# Changing a minibinder for a Clostridium helix-turn-helix protein

The target was a helix-turn-helix family protein from Clostridium, possibly one domain of it.

Target: MHKNIEAEQRKIDKEVESLQQMKAALNKEIDNINSIIAENLKTLRTERNLNLGQLAKLSDISKVMLSQIEKGDTNPTINTLWKIAKGLKVLYISLLEQKNMILML

Starting binder: MSEEFKKAYKKIKEAAKSGNEKEVEKLIRKLIAEAYKSPNQEGQDAIEELVKSLLNDEKYLERKLKGEEEEEEE

The predicted pose of the binder on its target:
């Protein structure tokens, strides 16, 4: 009886640790995709000689939101990414590609 | 909730229970990448399902901790 309680507590503690590990990994991978998008956005925008205000108008999003995305400070929605791709006149996937990821895909 | 998502979530949980941090990160990265590659709302739904599944499992564990004392119906 005493050992059963101790064994059940250890199982619960392991499950809690597993959830915390999964939550940490999710946050890390969201930050990673935000950085990929930010990097691609800056590259594609500057190649087209567009400042943030010009691209914001073409994409129908606010200049503030565009700036935050380009800094990697926010996780844009899929709809926002479509608007940006349209404003840049690029394929949607161009915002998500990284040179190393393309080679691994 | 699709059966494909349920399988993916179960694999993530199994990797986490084994302490395999690299595999957990790899599986979550794959799920997120696939979500963003989808050209429609389905991609956003997969990320939302992951968050909901984590929250539901958290609530289950909280009840399990409180429910270790068994009581008859009130």
């Amino acid at each position: 009886m005493h050992k059963n309680i101790e064994a059940e507590q250890r199982k619960i503690d392991k499950e809690v640790e597993s959830l915390q590990q999964m939550k940490a990994a999710l946050n890390k991978e969201i930050d990673n995709i935000n950085s990929i998008i930010a990097e691609n956005l800056k590259t594609l925008r500057t190649e087209r000689n567009l400042n943030l205000g010009q691209l914001a108008k073409l994409s129908d999003i606010s200049k503030v939101m565009l700036s935050q995305i380009e800094k990697g400070d926010t996780n844009p929605t899929i709809n926002t990414l479509w608007k940006i791709a349209k404003g840049l006149k690029v394929l949607y996937i161009s915002l998500l590609e990284q040179k190393n990821m393309i080679l691994m895909l | 909730m699709s059966e494909e998502f349920k399988k993916a979530y179960k694999k993530i949980k199994e990797a986490a229970k084994s302490g395999n941090e690299k595999e957990v990160e790899k599986l979550i990265r794959k799920l997120i990448a696939e979500a963003y590659k989808s050209p429609n709302q389905e991609g956003q739904d997969a990320i939302e399902e992951l968050v909901k599944s984590l929250l539901n499992d958290e609530k289950y564990l909280e009840r399990k901790l409180k429910g270790e004392e068994e009581e008859e119906e009130e």

Every structure and binding outcome here was predicted by computer rather than measured.

## Valine 51 to leucine, leucine 54 to isoleucine

In the binder's third helix, Val51 grazed target Leu26, and Leu54 rested against target Met22. If both changes were made, the prediction went, the binder would bind better, so this became the parent sequence. Leu51 settled against target Leu26 while Ile54 spanned target Leu19, Met22 and Lys23, suggesting a snugger hydrophobic fit.

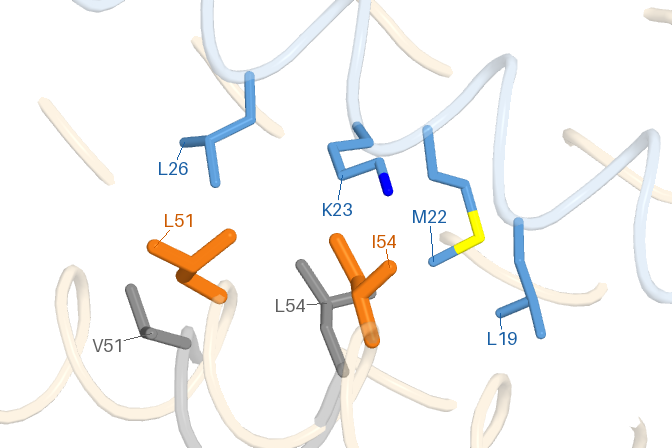
Leu51 and Ile54 near target Leu19, Met22, Lys23 and Leu26, with old side chains gray, new ones orange and target residues blue. Here and below, any dashes link polar atoms that lie close in one sampled model; the text counts only contacts that most of the models share.

## Isoleucine 12 to leucine, glutamate 34 to serine, lysine 37 to arginine

Only Ile12, in helix one, had a steady partner, target Met22. What this step did to predicted binding was essentially nothing, and the parent sequence stayed. Leu12 kept that contact, so either hydrophobic shape seemed adequate.

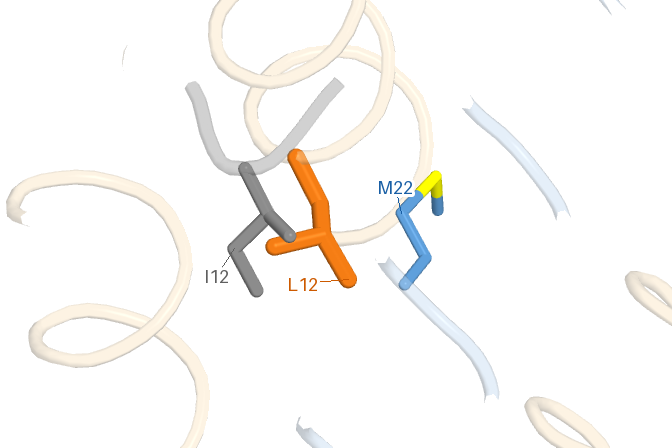
Isoleucine 12 to leucine beside target Met22.

## Isoleucine 28 to alanine, arginine 29 to glycine, proline 39 to glycine

In helix two, Ile28 touched target Ala25, Leu26 and Glu29, and Arg29 salt-bridged that glutamate. Loop residue Pro39 met target Tyr92. With these changes, predicted binding weakened sharply, and they were dropped. No reliable pose emerged, perhaps partly because glycine removed the bridge and loosened the helix.

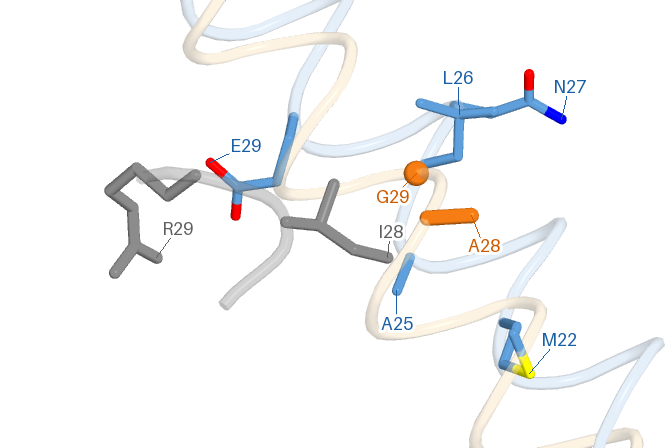
Ala28 and Gly29, overlaid on the earlier pose, near target Ala25, Leu26 and Glu29.

## Lysine 13 to methionine, lysine 26 to arginine, isoleucine 28 to alanine

Lys13, in helix one, touched target Met22. Lys26 had no steady partner, and Ile28 still met target Ala25, Leu26 and Glu29. I'd call this step a predicted winner, and it was carried forward. Met13 spread across target Glu15, Ser18, Leu19 and Met22, while Ala28 kept target Ala25 and Leu26. Flexible, nonpolar methionine plausibly suited that surface, though no change was isolated.

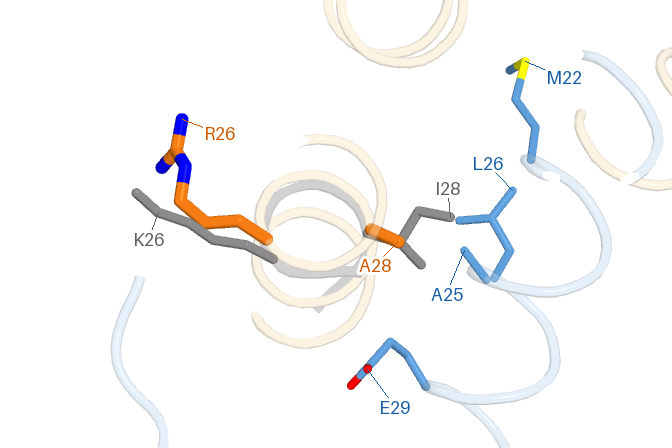
Ala28 and Arg26 with target Ala25, Leu26 and Glu29.

## Lysine 17 to leucine, asparagine 20 to aspartate, proline 39 to glycine

Lys17, in helix one, brushed target Lys14, Glu15 and Ser18. In the loops, Asn20 lacked steady contacts and Pro39 now grazed target Ile78 and Trp82. In this model, the changes appeared to leave the binder far worse at binding, and none was kept. There was no dependable pose to explain why.

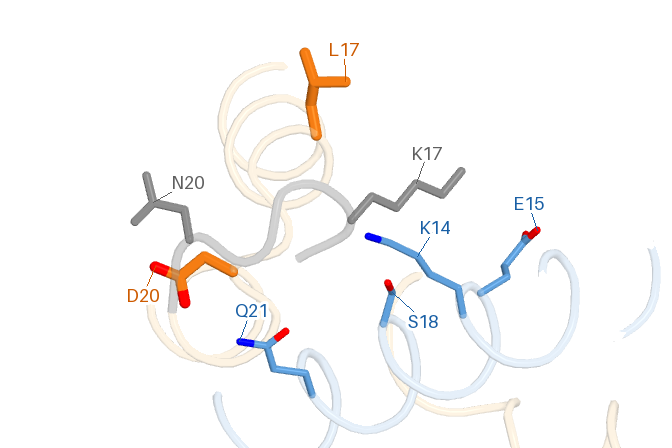
Leu17 and Asp20, overlaid on the earlier pose, with target Lys14, Glu15, Ser18 and Gln21.

## Lysine 17 to leucine, glutamate 21 to serine, asparagine 40 to threonine

Like Lys17, the other two made only glancing contacts: helix two's Glu21 with target Gln21, and loop residue Asn40 with target Ile78. The predicted consequence for complex formation was a large loss, so the parent sequence stood. The pose was uncertain, as was the cause.

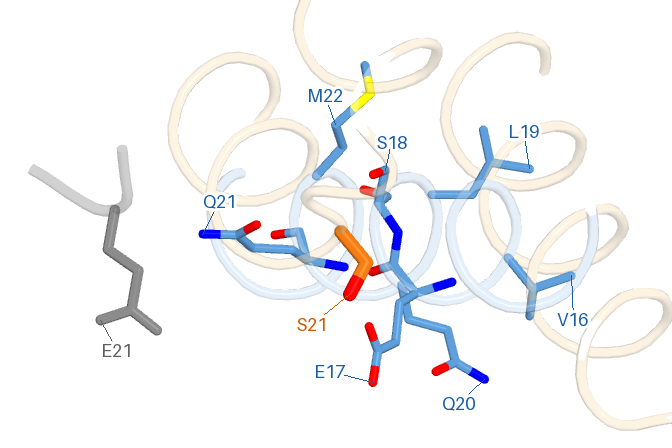
Ser21, overlaid on the earlier pose, near target Ser18 and Gln21.

## Isoleucine 12 to leucine, lysine 17 to leucine, aspartate 57 to asparagine

Ile12 touched target Met22, Lys17 skimmed target Glu15 and its neighbors, and helix three's Asp57 met target Leu19. If so changed, the binder was expected to bind far worse, and the variant was discarded. It lacked a reliable pose. Leu17 was a recurring suspect, but never appeared alone.

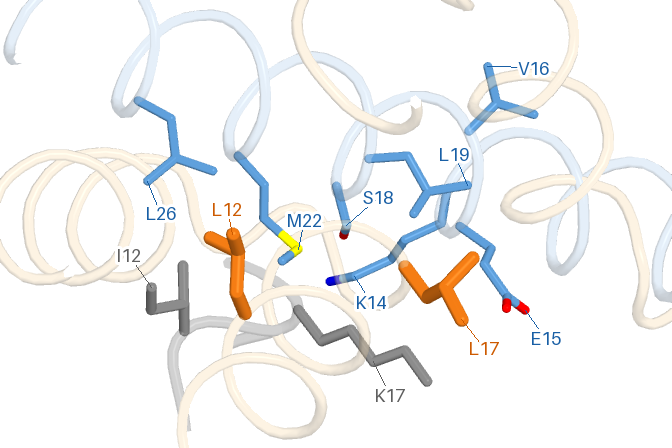
Leu12 and Leu17, overlaid on the earlier pose, near target Glu15, Ser18 and Met22.

## Arginine 29 to leucine, glutamine 41 to asparagine, lysine 64 to leucine

Arg29 paired with target Glu29. In helix three, Gln41 hydrogen-bonded to target Ile78's backbone and Lys64 touched target Ile12. What this variant did to predicted binding was reduce it greatly, and it was dropped. No trustworthy pose formed, possibly because the salt bridge was gone and asparagine's reach was shorter.

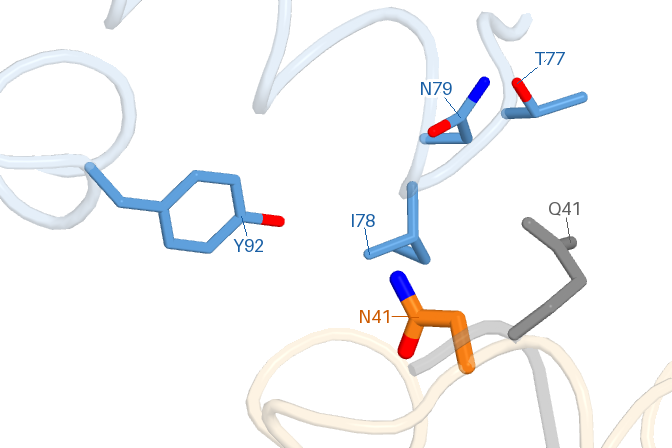
Asn41, overlaid on the earlier pose, near target Thr77, Ile78 and Asn79.

## Lysine 37 to arginine, proline 39 to glycine

Helix two's Lys37 lay against target Ile93 and Leu96, and Pro39 grazed target Ile78 and Trp82. With both changes, modelled binding weakened severely, and neither was kept. The pose was unreliable, and a floppier loop was only one possible cause.

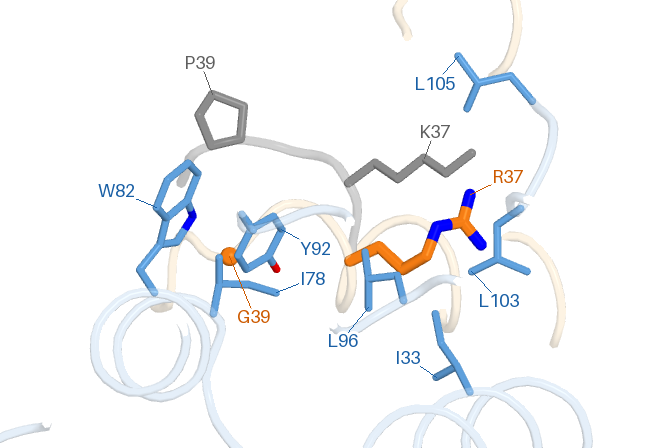
Arg37 and Gly39, overlaid on the earlier pose, near target Ile78, Trp82 and Leu96.

## Lysine 17 to leucine, glutamate 70 to alanine

Lys17 brushed target Lys14, Glu15 and Ser18, while Glu70, late in helix three, had no steady partner. I'd call this pair a heavy loser for predicted binding, and it was set aside. Leu17 pressed against all three target residues, but binder Ile32, Tyr36 and Lys37 lost contact with target Leu26, Ile78 and Ile93, respectively. Those distant losses may have outweighed the local gain.

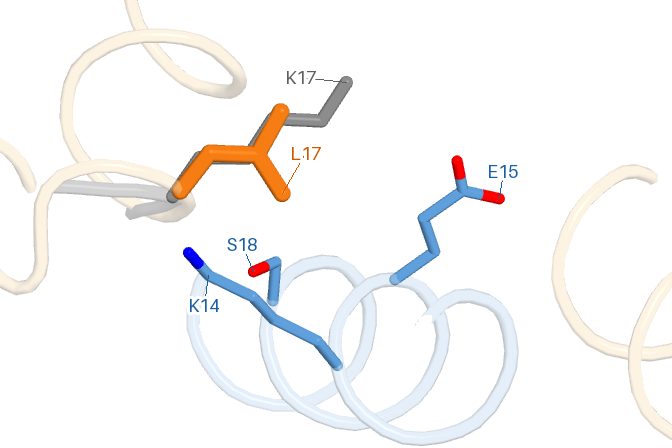
Lysine 17 to leucine beside target Lys14, Glu15 and Ser18.

## Lysine 17 to leucine, proline 39 to glycine, leucine 55 to aspartate

Lys17 and Pro39 had the same light contacts, and helix three's Leu55 just reached target Lys23. In this model, the changes appeared to leave the binder better at binding, and all entered the parent sequence.

Asp55 salt-bridged target Lys23. Leu17 lay against target Lys14, Glu15 and Ser18, with a backbone hydrogen bond to that lysine, and Gly39 made one with target Trp82. Both had previously accompanied large losses, so the new charge pair may have made the difference, although it was never tested alone.

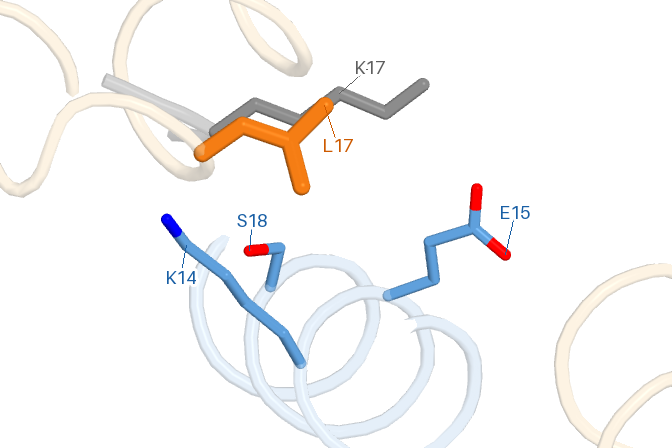
Lysine 17 to leucine with target Lys14, Glu15 and Ser18.

## Alanine 28 to lysine, isoleucine 32 to arginine

In helix two, Ala28 faced target Ala25 and Leu26, and Ile32 met target Leu26, Glu29 and Ile30. The computed consequence for binding was a large loss, and the pair was dropped. No dependable pose emerged. Long, charged side chains probably fitted this mostly hydrophobic patch poorly.

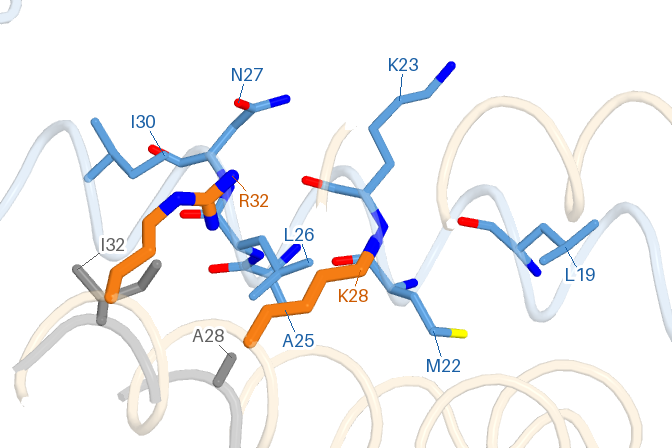
Lys28 and Arg32, overlaid on the earlier pose, near target Ala25, Leu26 and Ile30.

## Leucine 17 to glutamate, asparagine 40 to threonine, glutamate 70 to proline

Leu17 covered target Lys14, Glu15 and Ser18, Asn40 grazed target Ile78, and Glu70 remained unpartnered. If these changes were made, the binder was predicted to bind about equally well, so the parent sequence stayed. Thr40 kept the light contact, while Glu17 traded packing for a like charge near target Glu15. The contacts did not explain this tolerance.

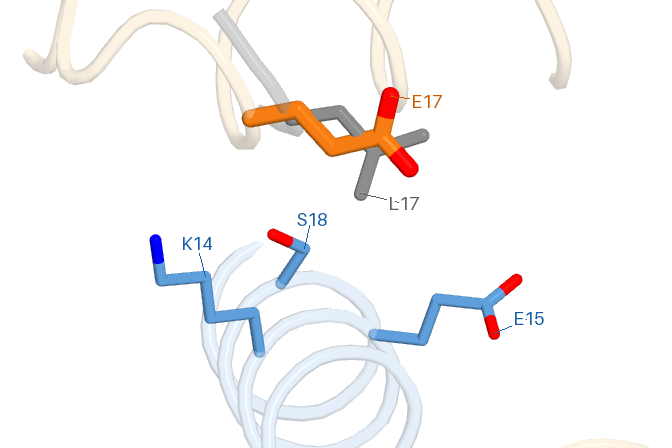
Leucine 17 to glutamate beside target Lys14, Glu15 and Ser18.

## Leucine 17 to isoleucine, glutamate 72 to serine

Leu17 held that same patch, and Glu72, near the binder's end, touched target Ile5 close to target Glu6. This step did essentially nothing to predicted binding and was not kept. Ile17 made backbone hydrogen bonds with target Lys14 and Ser18. Ser72 only skimmed target Ile5, perhaps offsetting lost packing with less repulsion.

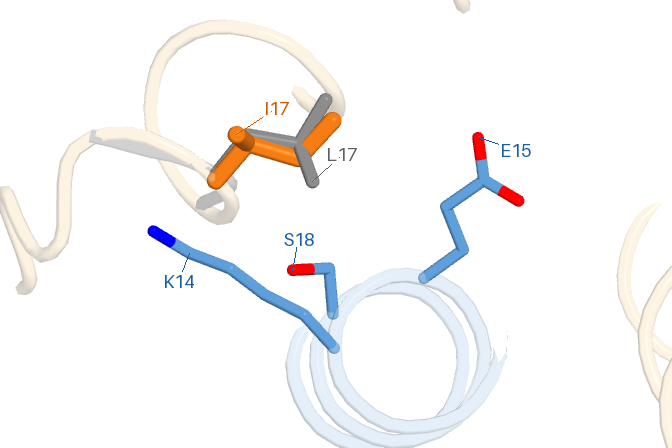
Leucine 17 to isoleucine beside target Lys14, Glu15 and Ser18.

## Asparagine 40 to isoleucine, isoleucine 54 to valine, glutamate 72 to aspartate

Asn40 grazed target Ile78, Ile54 touched target Leu19 and Met22, and Glu72 met target Ile5. With these changes, predicted binding held steady, and the parent sequence remained. Val54 kept both partners, so the smaller branched side chain apparently sufficed. Ile40 and Asp72 made only faint contacts.

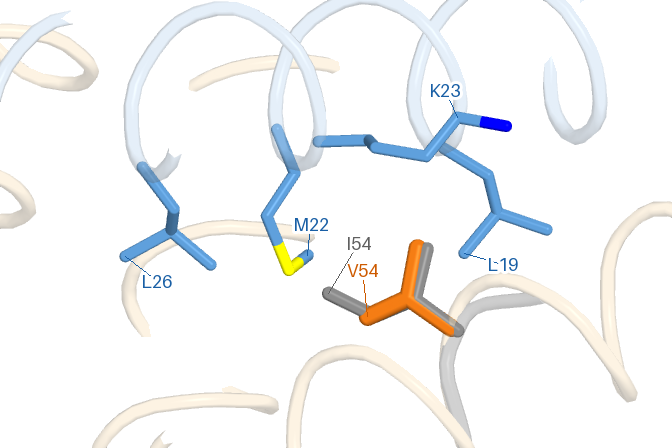
Isoleucine 54 to valine beside target Leu19 and Met22.

## Alanine 28 to isoleucine, alanine 33 to arginine, glutamine 44 to leucine

Ala28 touched target Ala25 and Leu26, Ala33 brushed target Ile33, and helix three's Gln44 hydrogen-bonded to the target backbone at Pro76 and Ile78. I'd call this step a predicted loser, and it was dropped. Ile28 added target Met22 and Arg33 salt-bridged target Glu29. However, Leu44 could not make glutamine's hydrogen bonds, and binder Gln41 lost target Asn79, which together may have cost more.

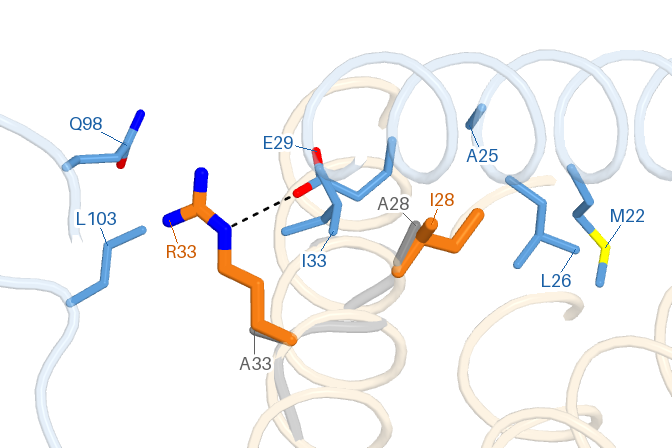
Ile28 and Arg33 near target Met22, Leu26, Glu29 and Ile33.

## What this target wanted

The best design, with far better predicted binding than the start, carried Met13, Leu17, Arg26, Ala28, Gly39, Leu51, Ile54 and Asp55.

Final binder: MSEEFKKAYKKIMEAALSGNEKEVERLARKLIAEAYKSGNQEGQDAIEELLKSIDNDEKYLERKLKGEEEEEEE

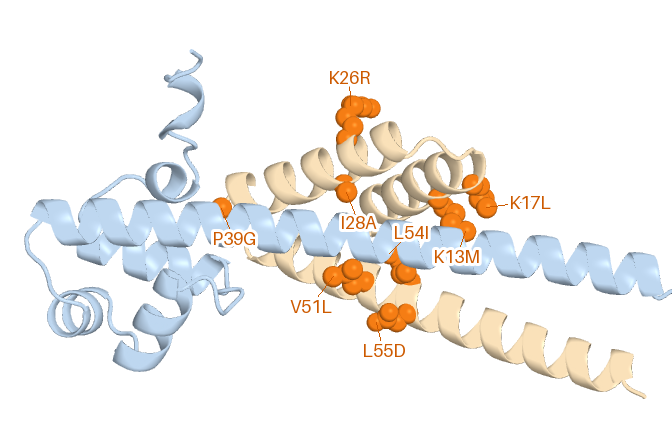
The final complex, with the target pale blue, the binder pale orange and changed side chains as orange spheres.

The predictions favored nonpolar side chains at binder positions 12, 13, 28, 32, 50, 51 and 54, covering the target's helical stripe of Leu19, Met22, Leu26 and Ile30. Complementary charges flanked it: Arg29 for target Glu29, and Asp55 and Glu58 for target Lys23. Farther along, aromatic Tyr36 lay against target Ile33 and Ile78, while Gln41 and Gln44 offered long, polar side chains to the target backbone around Ile78.

Binder positions 40, 70 and 72 looked tolerant in the final sequence, whereas Leu17 and Gly39 appeared in an improvement only alongside Asp55. With the caution that changes always came in groups, the predictions argued against long, charged residues at binder positions 28 and 32, removing Arg29, or giving up the glutamines' hydrogen bonds.